The target is a metal ABC transporter ATPase from Bacillaceae.

Target sequence: MLHKVKELQLANRMKKVLKRHGIEIAHQIPGRIRLKSPVWRNNPQMVNPLIQQFKNETRIFSIEYTAETGSLLINYDHSPVDHVMQLEAWVEKIESVSFEGEKR

Starting nanobody, numbered sequentially along the chain: EVQLLESGGGEVQPGGSLRLSCAASGFTFSDSPMSWYRQAPGKQREWVSTIGASGSTEYAESVKGRFTISRDNAKNTLYLQMSSLRAEDTAVYYCATNELIIEPGRQNLIQYWGQGTLVTVKP

Modelled complex:
Amino acid sequence: MLHKVKELQLANRMKKVLKRHGIEIAHQIPGRIRLKSPVWRNNPQMVNPLIQQFKNETRIFSIEYTAETGSLLINYDHSPVDHVMQLEAWVEKIESVSFEGEKR
Amino acid sequence: EVQLLESGGGEVQPGGSLRLSCAASGFTFSDSPMSWYRQAPGKQREWVSTIGASGSTEYAESVKGRFTISRDNAKNTLYLQMSSLRAEDTAVYYCATNELIIEPGRQNLIQYWGQGTLVTVKP
């Protein structure tokens, strides 16, 4: 029961962070997630810093940007043992990039 | 061009030890995380261990206490010391690193891995 509550709280936090920056989850299955944002369309300047933040994430196998649709397809290791900790680390990286992009 | 070449595989008895090596070139090895993966016949690729540029290490639960990952940045070489080997450790072992590819028409993060080295633990 406590484990389910923490998973729900993390999922809600991820959705809030992503929505604050105009990012939606277009598709998700274990090991594969597709994110979309209108501001990513033909805009590698905004997307490149995000991809670079994940360069050192060894459990990410690939990230593919599709400029025409403004989407990122992420293939990753879906180990259930590390699921919560991995999601928290990715949320923190998303927040880091978004803060830099919001400089006045 | 990223090049990764694994070596050191072979046949070993249960409880035995092997040391795998991975020679790397075509990228800045000392700045890159390095990983070992393995793939048993008929199974999906499985993460084994990662060593960061700073030397920090992580291991899959199935190998903790038996495998040790290390790197020698002067030789651009990644190692995996395997001990207390079991039949379920039989697999092709691959070293891997991530690279950012930014070229006209694509912008990717992609993991490169070598051709692998076979480890067989005999019954």
């Amino acid at each position: 029961m406590l484990h389910k509550v923490k998973e729900l709280q993390l999922a809600n936090r991820m959705k809030k962070v992503l929505k604050r920056h105009g990012i939606e989850i277009a598709h998700q299955i274990p090991g594969r997630i597709r994110l979309k944002s209108p501001v990513w369309r033909n805009n590698p300047q905004m997307v490149n810093p995000l991809i670079q933040q994940f360069k050192n994430e060894t459990r990410i196998f690939s990230i593919e940007y599709t400029a025409e649709t403004g989407s990122l397809l992420i293939n990753y290791d879906h180990s259930p043992v590390d699921h919560v900790m991995q999601l928290e680390a990715w949320v923190e990286k998303i927040e880091s990039v978004s803060f830099e992009g919001e400089k006045r | 061009e990223v090049q990764l070449l694994e070596s050191g595989g072979g046949e070993v008895q249960p409880g035995g030890s092997l040391r795998l090596s991975c020679a790397a070139s075509g990228f800045t090895f000392s700045d890159s995380p390095m990983s070992w993966y393995r793939q048993a016949p008929g199974k999906q690729r499985e993460w084994v261990s990662t060593i960061g540029a700073s030397g920090s290490t992580e291991y899959a639960e199935s190998v903790k206490g038996r495998f040790t990952i290390s790197r020698d940045n002067a030789k651009n070489t990644l190692y995996l010391q395997m001990s207390s080997l079991r039949a379920e450790d039989t697999a092709v072992y691959y070293c891997a690193t991530n690279e950012l590819i930014i070229e006209p028409g694509r912008q990717n993060l992609i993991q490169y891995w070598g051709q692998g080295t076979l480890v067989t633990v005999k019954p």

Every structure and binding outcome here comes from computation, and nothing has been measured.

The first trial, N98L in the binder's CDR3 loop, scores far below the starting design, which remains the parent. Asn98 hydrogen-bonds to the backbone of target Lys55 and Glu57. A leucine side chain cannot do this, which may be why the variant has no reliable placement on the target.

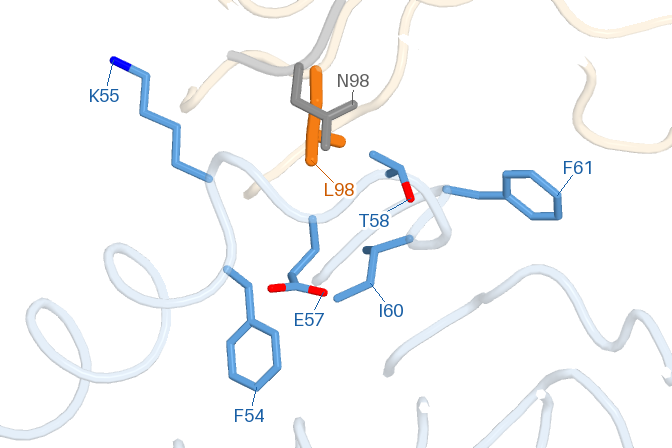
N98L is shown near target Lys55, Glu57 and Ile60, with the old side chain gray, the new one orange and target residues blue. Each close-up shows one of several predicted models, with close polar atoms joined by dashes; only those that persist from model to model count as bonds in the text.

Next comes I110L, and the predicted effect is negative. In CDR3, Ile110 only grazes target Phe61 and Ser62, yet with its isomer the binding mode becomes uncertain. Such light contacts do not explain the loss.

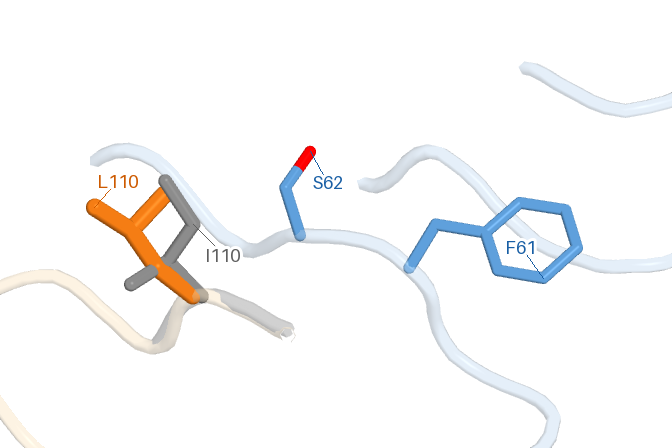
I110L is shown beside target Phe61 and Ser62.

L109R is predicted to weaken binding greatly. Leu109 of CDR3 rests against target Phe54, Lys55 and Ile63, and its backbone pairs with that of Ile63. The variant cannot be placed with confidence, plausibly because arginine brings a positive charge into a largely nonpolar patch beside a lysine.

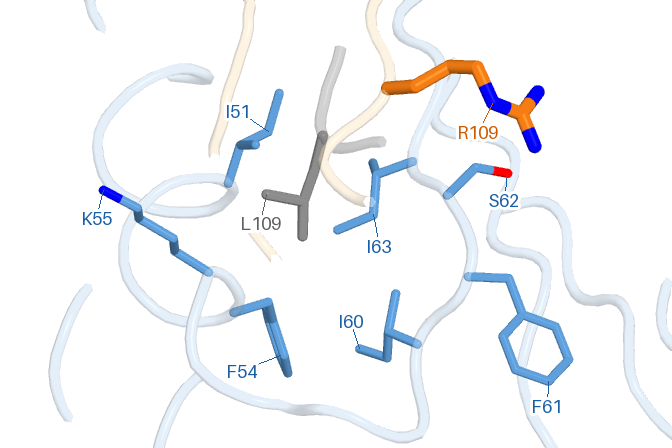
L109R is laid onto the parent's pose, near target Phe54, Lys55 and Ile63.

The double mutation N98Y/L109H also scores far below the parent. Tyrosine replaces the small amide that reaches the target backbone, while histidine puts a polar ring where leucine meets target Phe54 and Ile63. No dependable complex emerges, and the loss cannot be divided between the mutations.

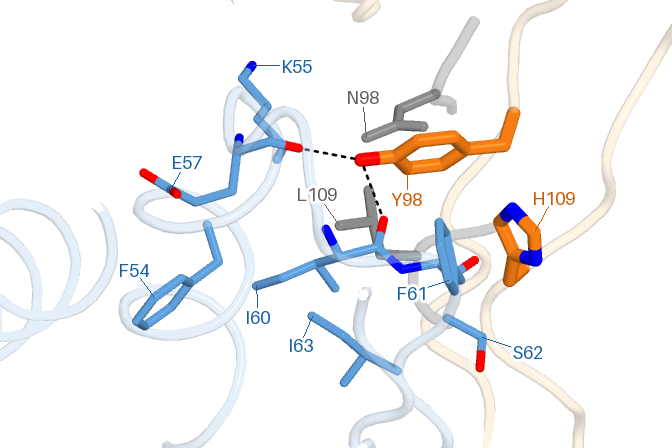
N98Y/L109H is shown with target Phe54, Lys55, Glu57 and Ile63.

L100I leaves predicted binding about the same, so the parent is kept. Leu100 in CDR3 lies against target Ile51 and Gln52. Isoleucine keeps those contacts and adds target Lys55, while binder Asn98 gains a hydrogen bond to the backbone of target Ile60. Either aliphatic shape seems acceptable here.

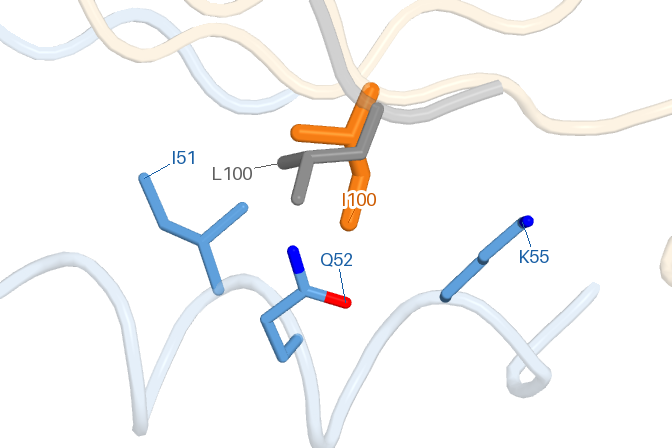
L100I is shown against target Ile51, Gln52 and Lys55.

With N98W, the nanobody is predicted to bind far worse. The asparagine's bonds to the backbone of target Lys55 and Glu57 give way to an uncertain pose. Leucine and tryptophan have each fared badly alone, suggesting that this site needs a compact polar group.

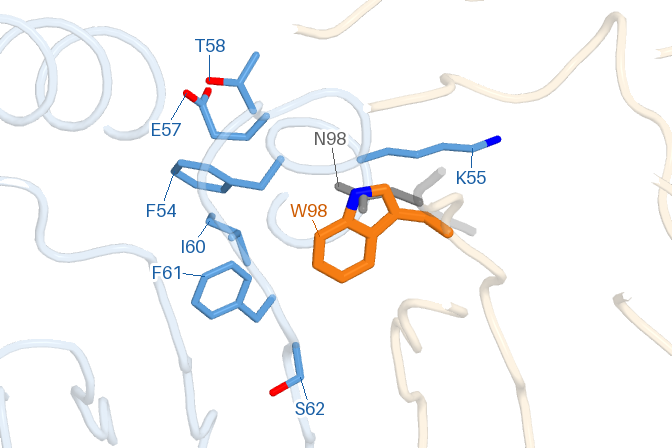
N98W is shown among target Lys55, Glu57, Thr58 and Ile60.

Q107M scores below the parent. Gln107, also in CDR3, leans on target Tyr65 and pairs with it backbone to backbone. Methionine offers similar length without the amide, but the model finds no convincing arrangement for this variant, leaving the cause unclear.

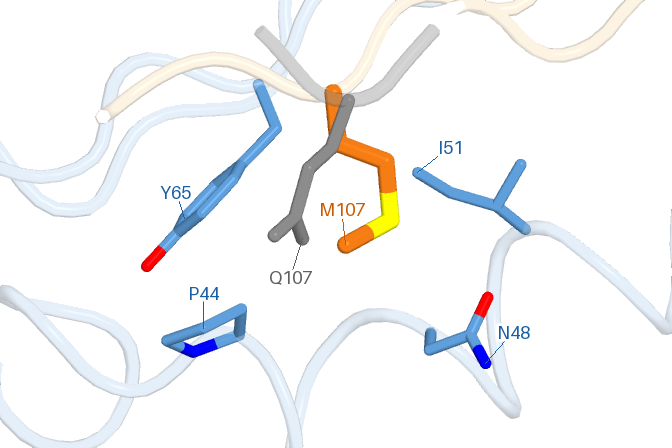
Q107M is shown near target Asn48, Ile51 and Tyr65.

Q107I is predicted to strengthen binding and becomes the parent. Isoleucine preserves the interactions with target Tyr65 and also nestles against Pro44, Asn48 and Ile51 on a target helix. Binder Gly105 gains a backbone hydrogen bond with target Ala67, although binder Leu100 loses touch with target Gln52. Since methionine is also nonpolar, shape probably matters as well as hydrophobicity.

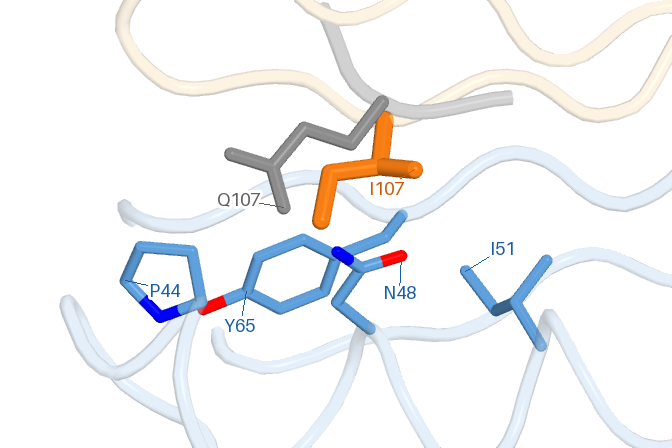
Q107I is shown with target Pro44, Asn48, Ile51 and Tyr65.

The predicted effect of I107Y on this new parent is strongly negative. Isoleucine fits between the target helix and target Tyr65, whereas the tyrosine variant has no trustworthy pose. A rigid aromatic ring may be too bulky for that space.

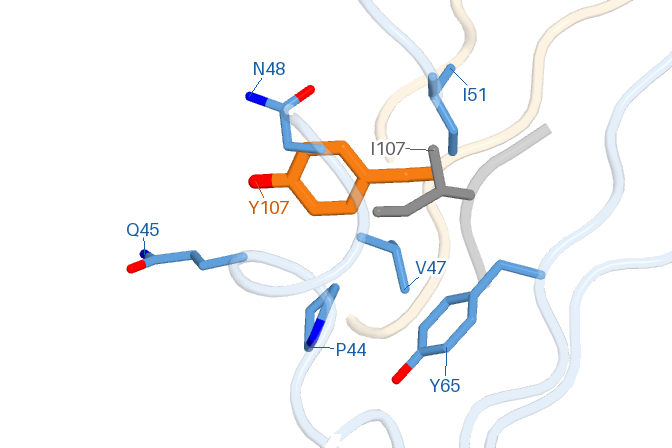
I107Y is shown beside target Pro44, Asn48, Ile51 and Tyr65.

I107V scores below the parent. Valine keeps the branching of isoleucine but is a carbon shorter, so it may span the gap between target Ile51 and Tyr65 less well. That reading is tentative because the variant's placement is uncertain.

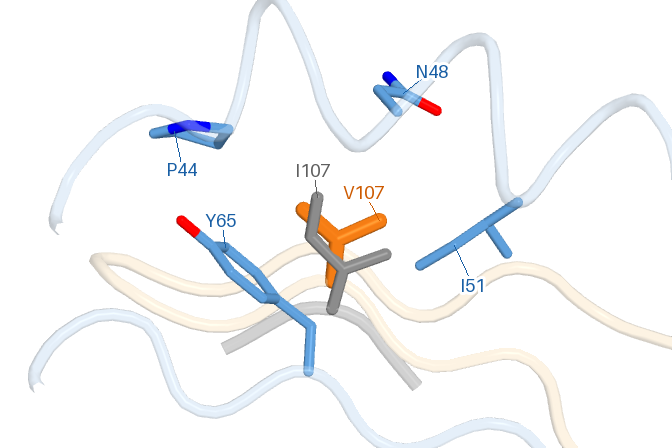
I107V is shown near target Pro44, Asn48, Ile51 and Tyr65.

R106G is predicted to bind better and is carried forward. Arg106 in CDR3 forms a salt bridge with target Glu64, while glycine merely brushes target Pro44, Asn48 and Tyr65. Elsewhere, binder Ser35 gains a hydrogen bond to target Thr58, binder Asn98 reaches the backbone of target Ile60, and binder Leu100 regains target Gln52. In exchange, binder Gly105 releases target Ala67, and binder Ile107 leaves target Pro44 and Ile51. Glycine's flexibility may let the loop resettle in a way that outweighs the lost salt bridge.

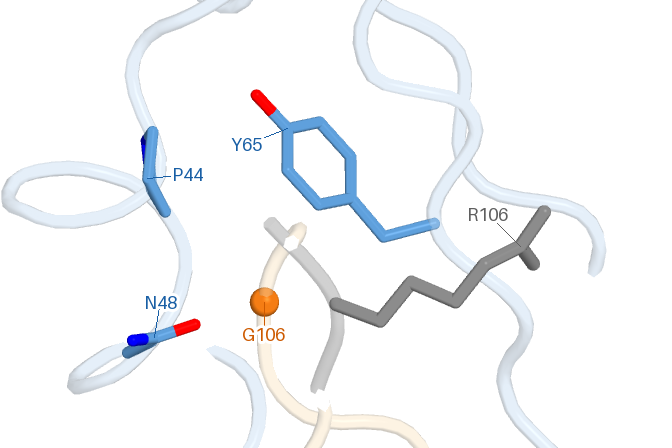
R106G is shown near target Pro44, Asn48 and Tyr65, with the old binder laid onto the new pose.

Tried again on this parent, N98L is predicted to weaken binding sharply. Asn98 now bonds to the backbone of target Glu57 and Ile60, and leucine again leaves the complex poorly defined. The preference for the amide appears to survive the loop's rearrangement.

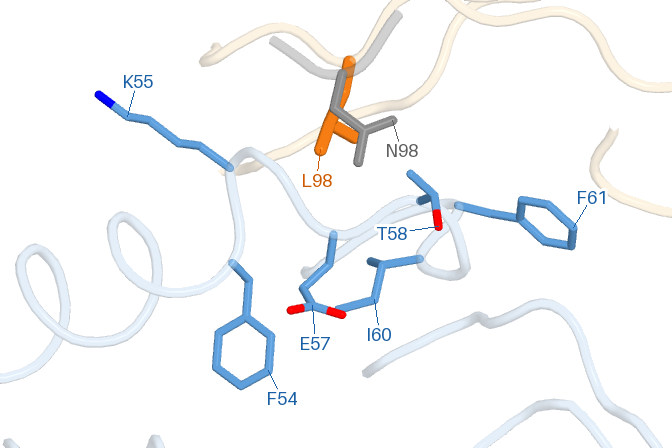
N98L is shown with target Glu57, Thr58 and Ile60.

Q111N scores far below the parent. Gln111 in CDR3 hydrogen-bonds to the backbone of target Thr58, and both lies against target Phe61 and pairs with its backbone. Asparagine has the same amide on a shorter arm and yields no reliable pose, so reach is probably important.

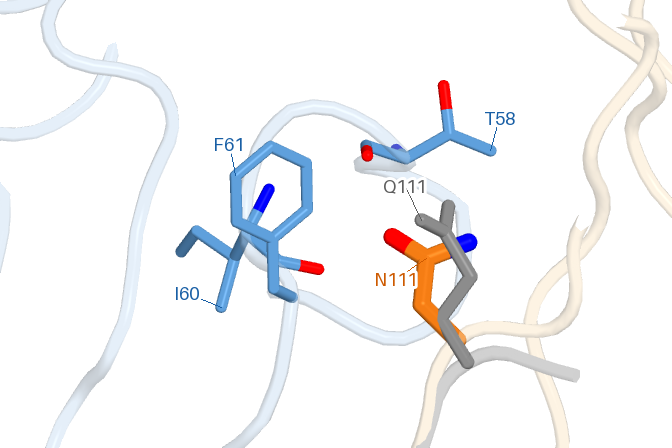
Q111N is shown beside target Thr58, Ile60 and Phe61.

For I107W, the predicted effect is strongly negative. In this parent, Ile107 touches target Asn48 and Gln52, and its backbone bonds to Asn48. Tryptophan contacts target Val47, Asn48, Ile51 and Tyr65, with hydrogen bonds to Asn48 and the Tyr65 backbone. However, binder Asn98 loses its bond to target Ile60, and binder Thr50 and Leu100 lose their packing against target Thr58 and Gln52, respectively. Accommodating the large ring seems to cost the rest of the interface.

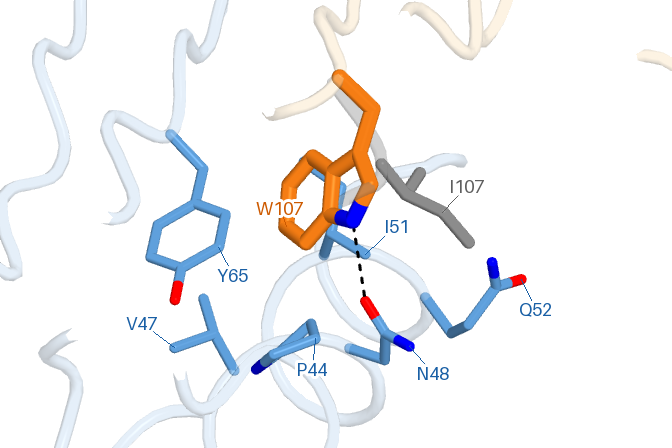
I107W is shown among target Val47, Asn48, Ile51 and Tyr65.

G52F/N98L is predicted to bind worse. Gly52 in CDR2 has no lasting contact, whereas phenylalanine reaches target Asn56. Leu98 trades the asparagine's hydrogen bonds for packing against target Lys55 and Ile60. The framework gains bonds to target Arg59 and His78, but binder Pro33 and Ser35 lose their hold on target Thr58. The drop is smaller than for N98L alone, so phenylalanine may partly compensate.

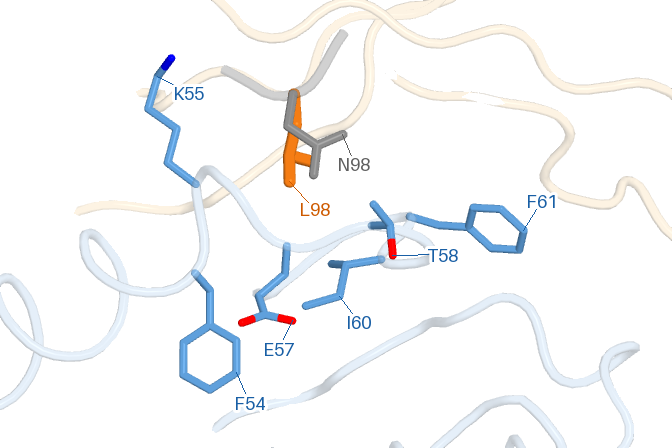
The N98L mutation of this pair is shown near target Lys55, Glu57 and Ile60.

P33L scores far below the parent. Pro33 in CDR1 sits against target Asn56 and Thr58, and leucine retains only Asn56. Binder Ser35, Tyr37 and Thr50 all lose their hydrogen bonds to target Thr58, and a new one from binder Glu58 apparently cannot make up for them. The compact proline may help seat that threonine among its partners.

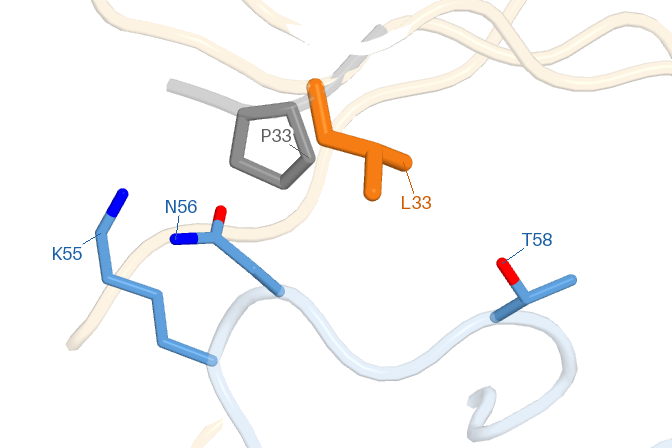
P33L is shown with target Lys55, Asn56 and Thr58.

E99Q/I107Q has a positive predicted effect and becomes the parent. In CDR3, Glu99 only skims target Lys55, and Gln99 has no persistent contact. Gln107 keeps the isoleucine's contacts with target Asn48 and Gln52 and adds a hydrogen bond to Gln52, while binder Ser35 loses its bond to target Thr58. An amide may suit the polar neighbors that position 107 faces after R106G, but neither mutation is tested alone on this parent, so neither can take the credit.

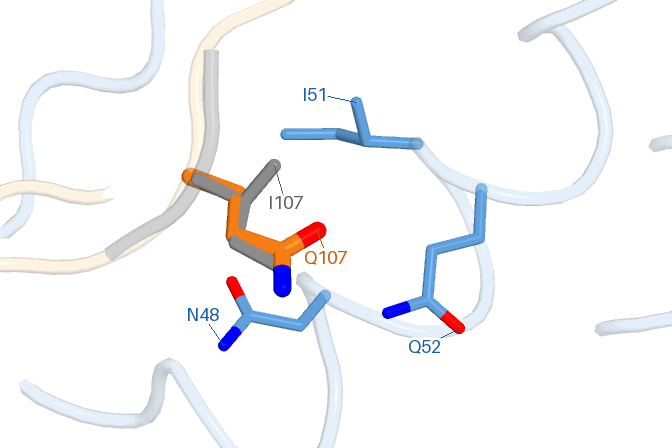
The I107Q mutation of this pair is shown beside target Asn48, Ile51 and Gln52.

G52F alone scores level with the parent and is not kept. Phenylalanine again meets target Asn56 where glycine has no regular partner. Binder Leu100 picks up target Ile51, while binder Trp47 loses target Arg59, and these changes may simply cancel.

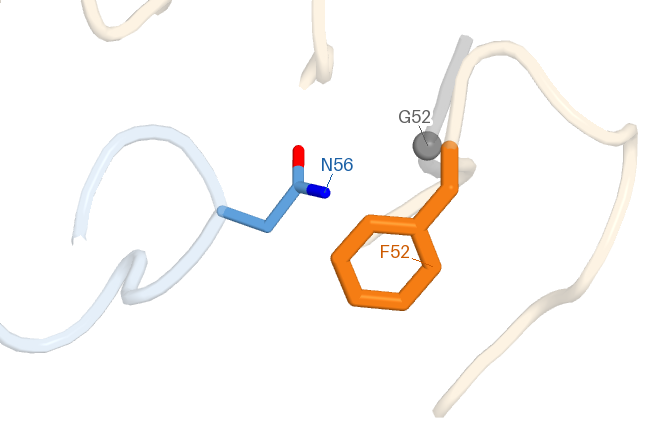
G52F is shown next to target Asn56.

S35D is predicted to weaken binding greatly. Ser35 in CDR1 makes only glancing contact with target Thr58, and aspartate presses more closely against it. A likely cost is burying a negative charge with no positive partner.

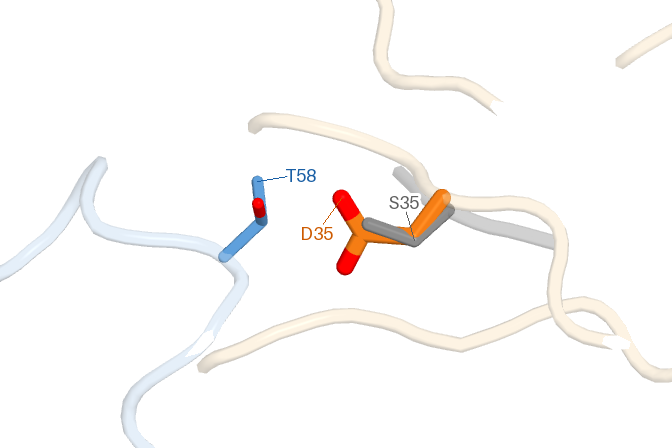
S35D is shown next to target Thr58.

The best design overall carries E99Q/R106G, with position 107 back at its original glutamine. It is predicted to bind far better than the start, and its interface is modelled with moderate confidence.

Final sequence: EVQLLESGGGEVQPGGSLRLSCAASGFTFSDSPMSWYRQAPGKQREWVSTIGASGSTEYAESVKGRFTISRDNAKNTLYLQMSSLRAEDTAVYYCATNQLIIEPGGQNLIQYWGQGTLVTVKP

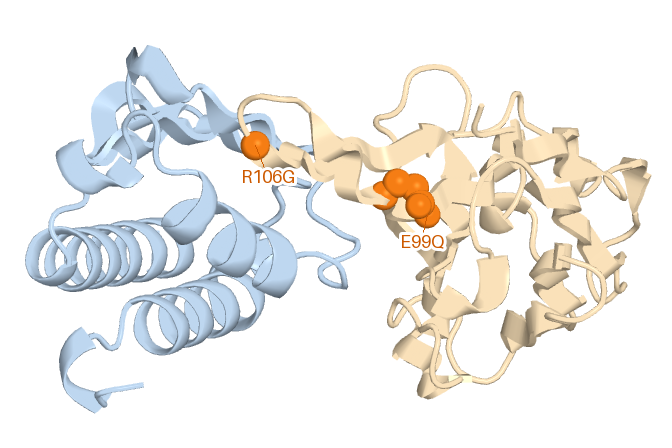
The whole final complex is shown with the target pale blue, the binder pale orange and the side chains that differ from the start as orange spheres.

For this target, the predictions favor a CDR3 that pairs with the target strand at Phe61 and Ile63 and hydrogen-bonds to the backbone of the preceding loop. On the binder, that means a compact amide at Asn98, a longer amide at Gln111 and a nonpolar side chain at Leu109, facing target Phe54 and Ile63. Binder position 100 accepts leucine or isoleucine, while 110 prefers isoleucine. Target Thr58 is best surrounded by binder Pro33, Tyr37 and Thr50, with a small neutral Ser35 nearby. Framework Arg45 and Trp47 cover target Phe61 and Arg59, though neither is varied here.

Near the target helix, the predictions favor glycine over arginine at binder position 106, and the choice at 107 appears to depend on context: isoleucine alongside Arg106, or glutamine together with Gly106 and Gln99. They disfavor aromatic rings, methionine or valine at 107, charged replacements like Asp35 and Arg109, leucine at 33, a shorter side chain at 111, and nonpolar or bulky residues at 98.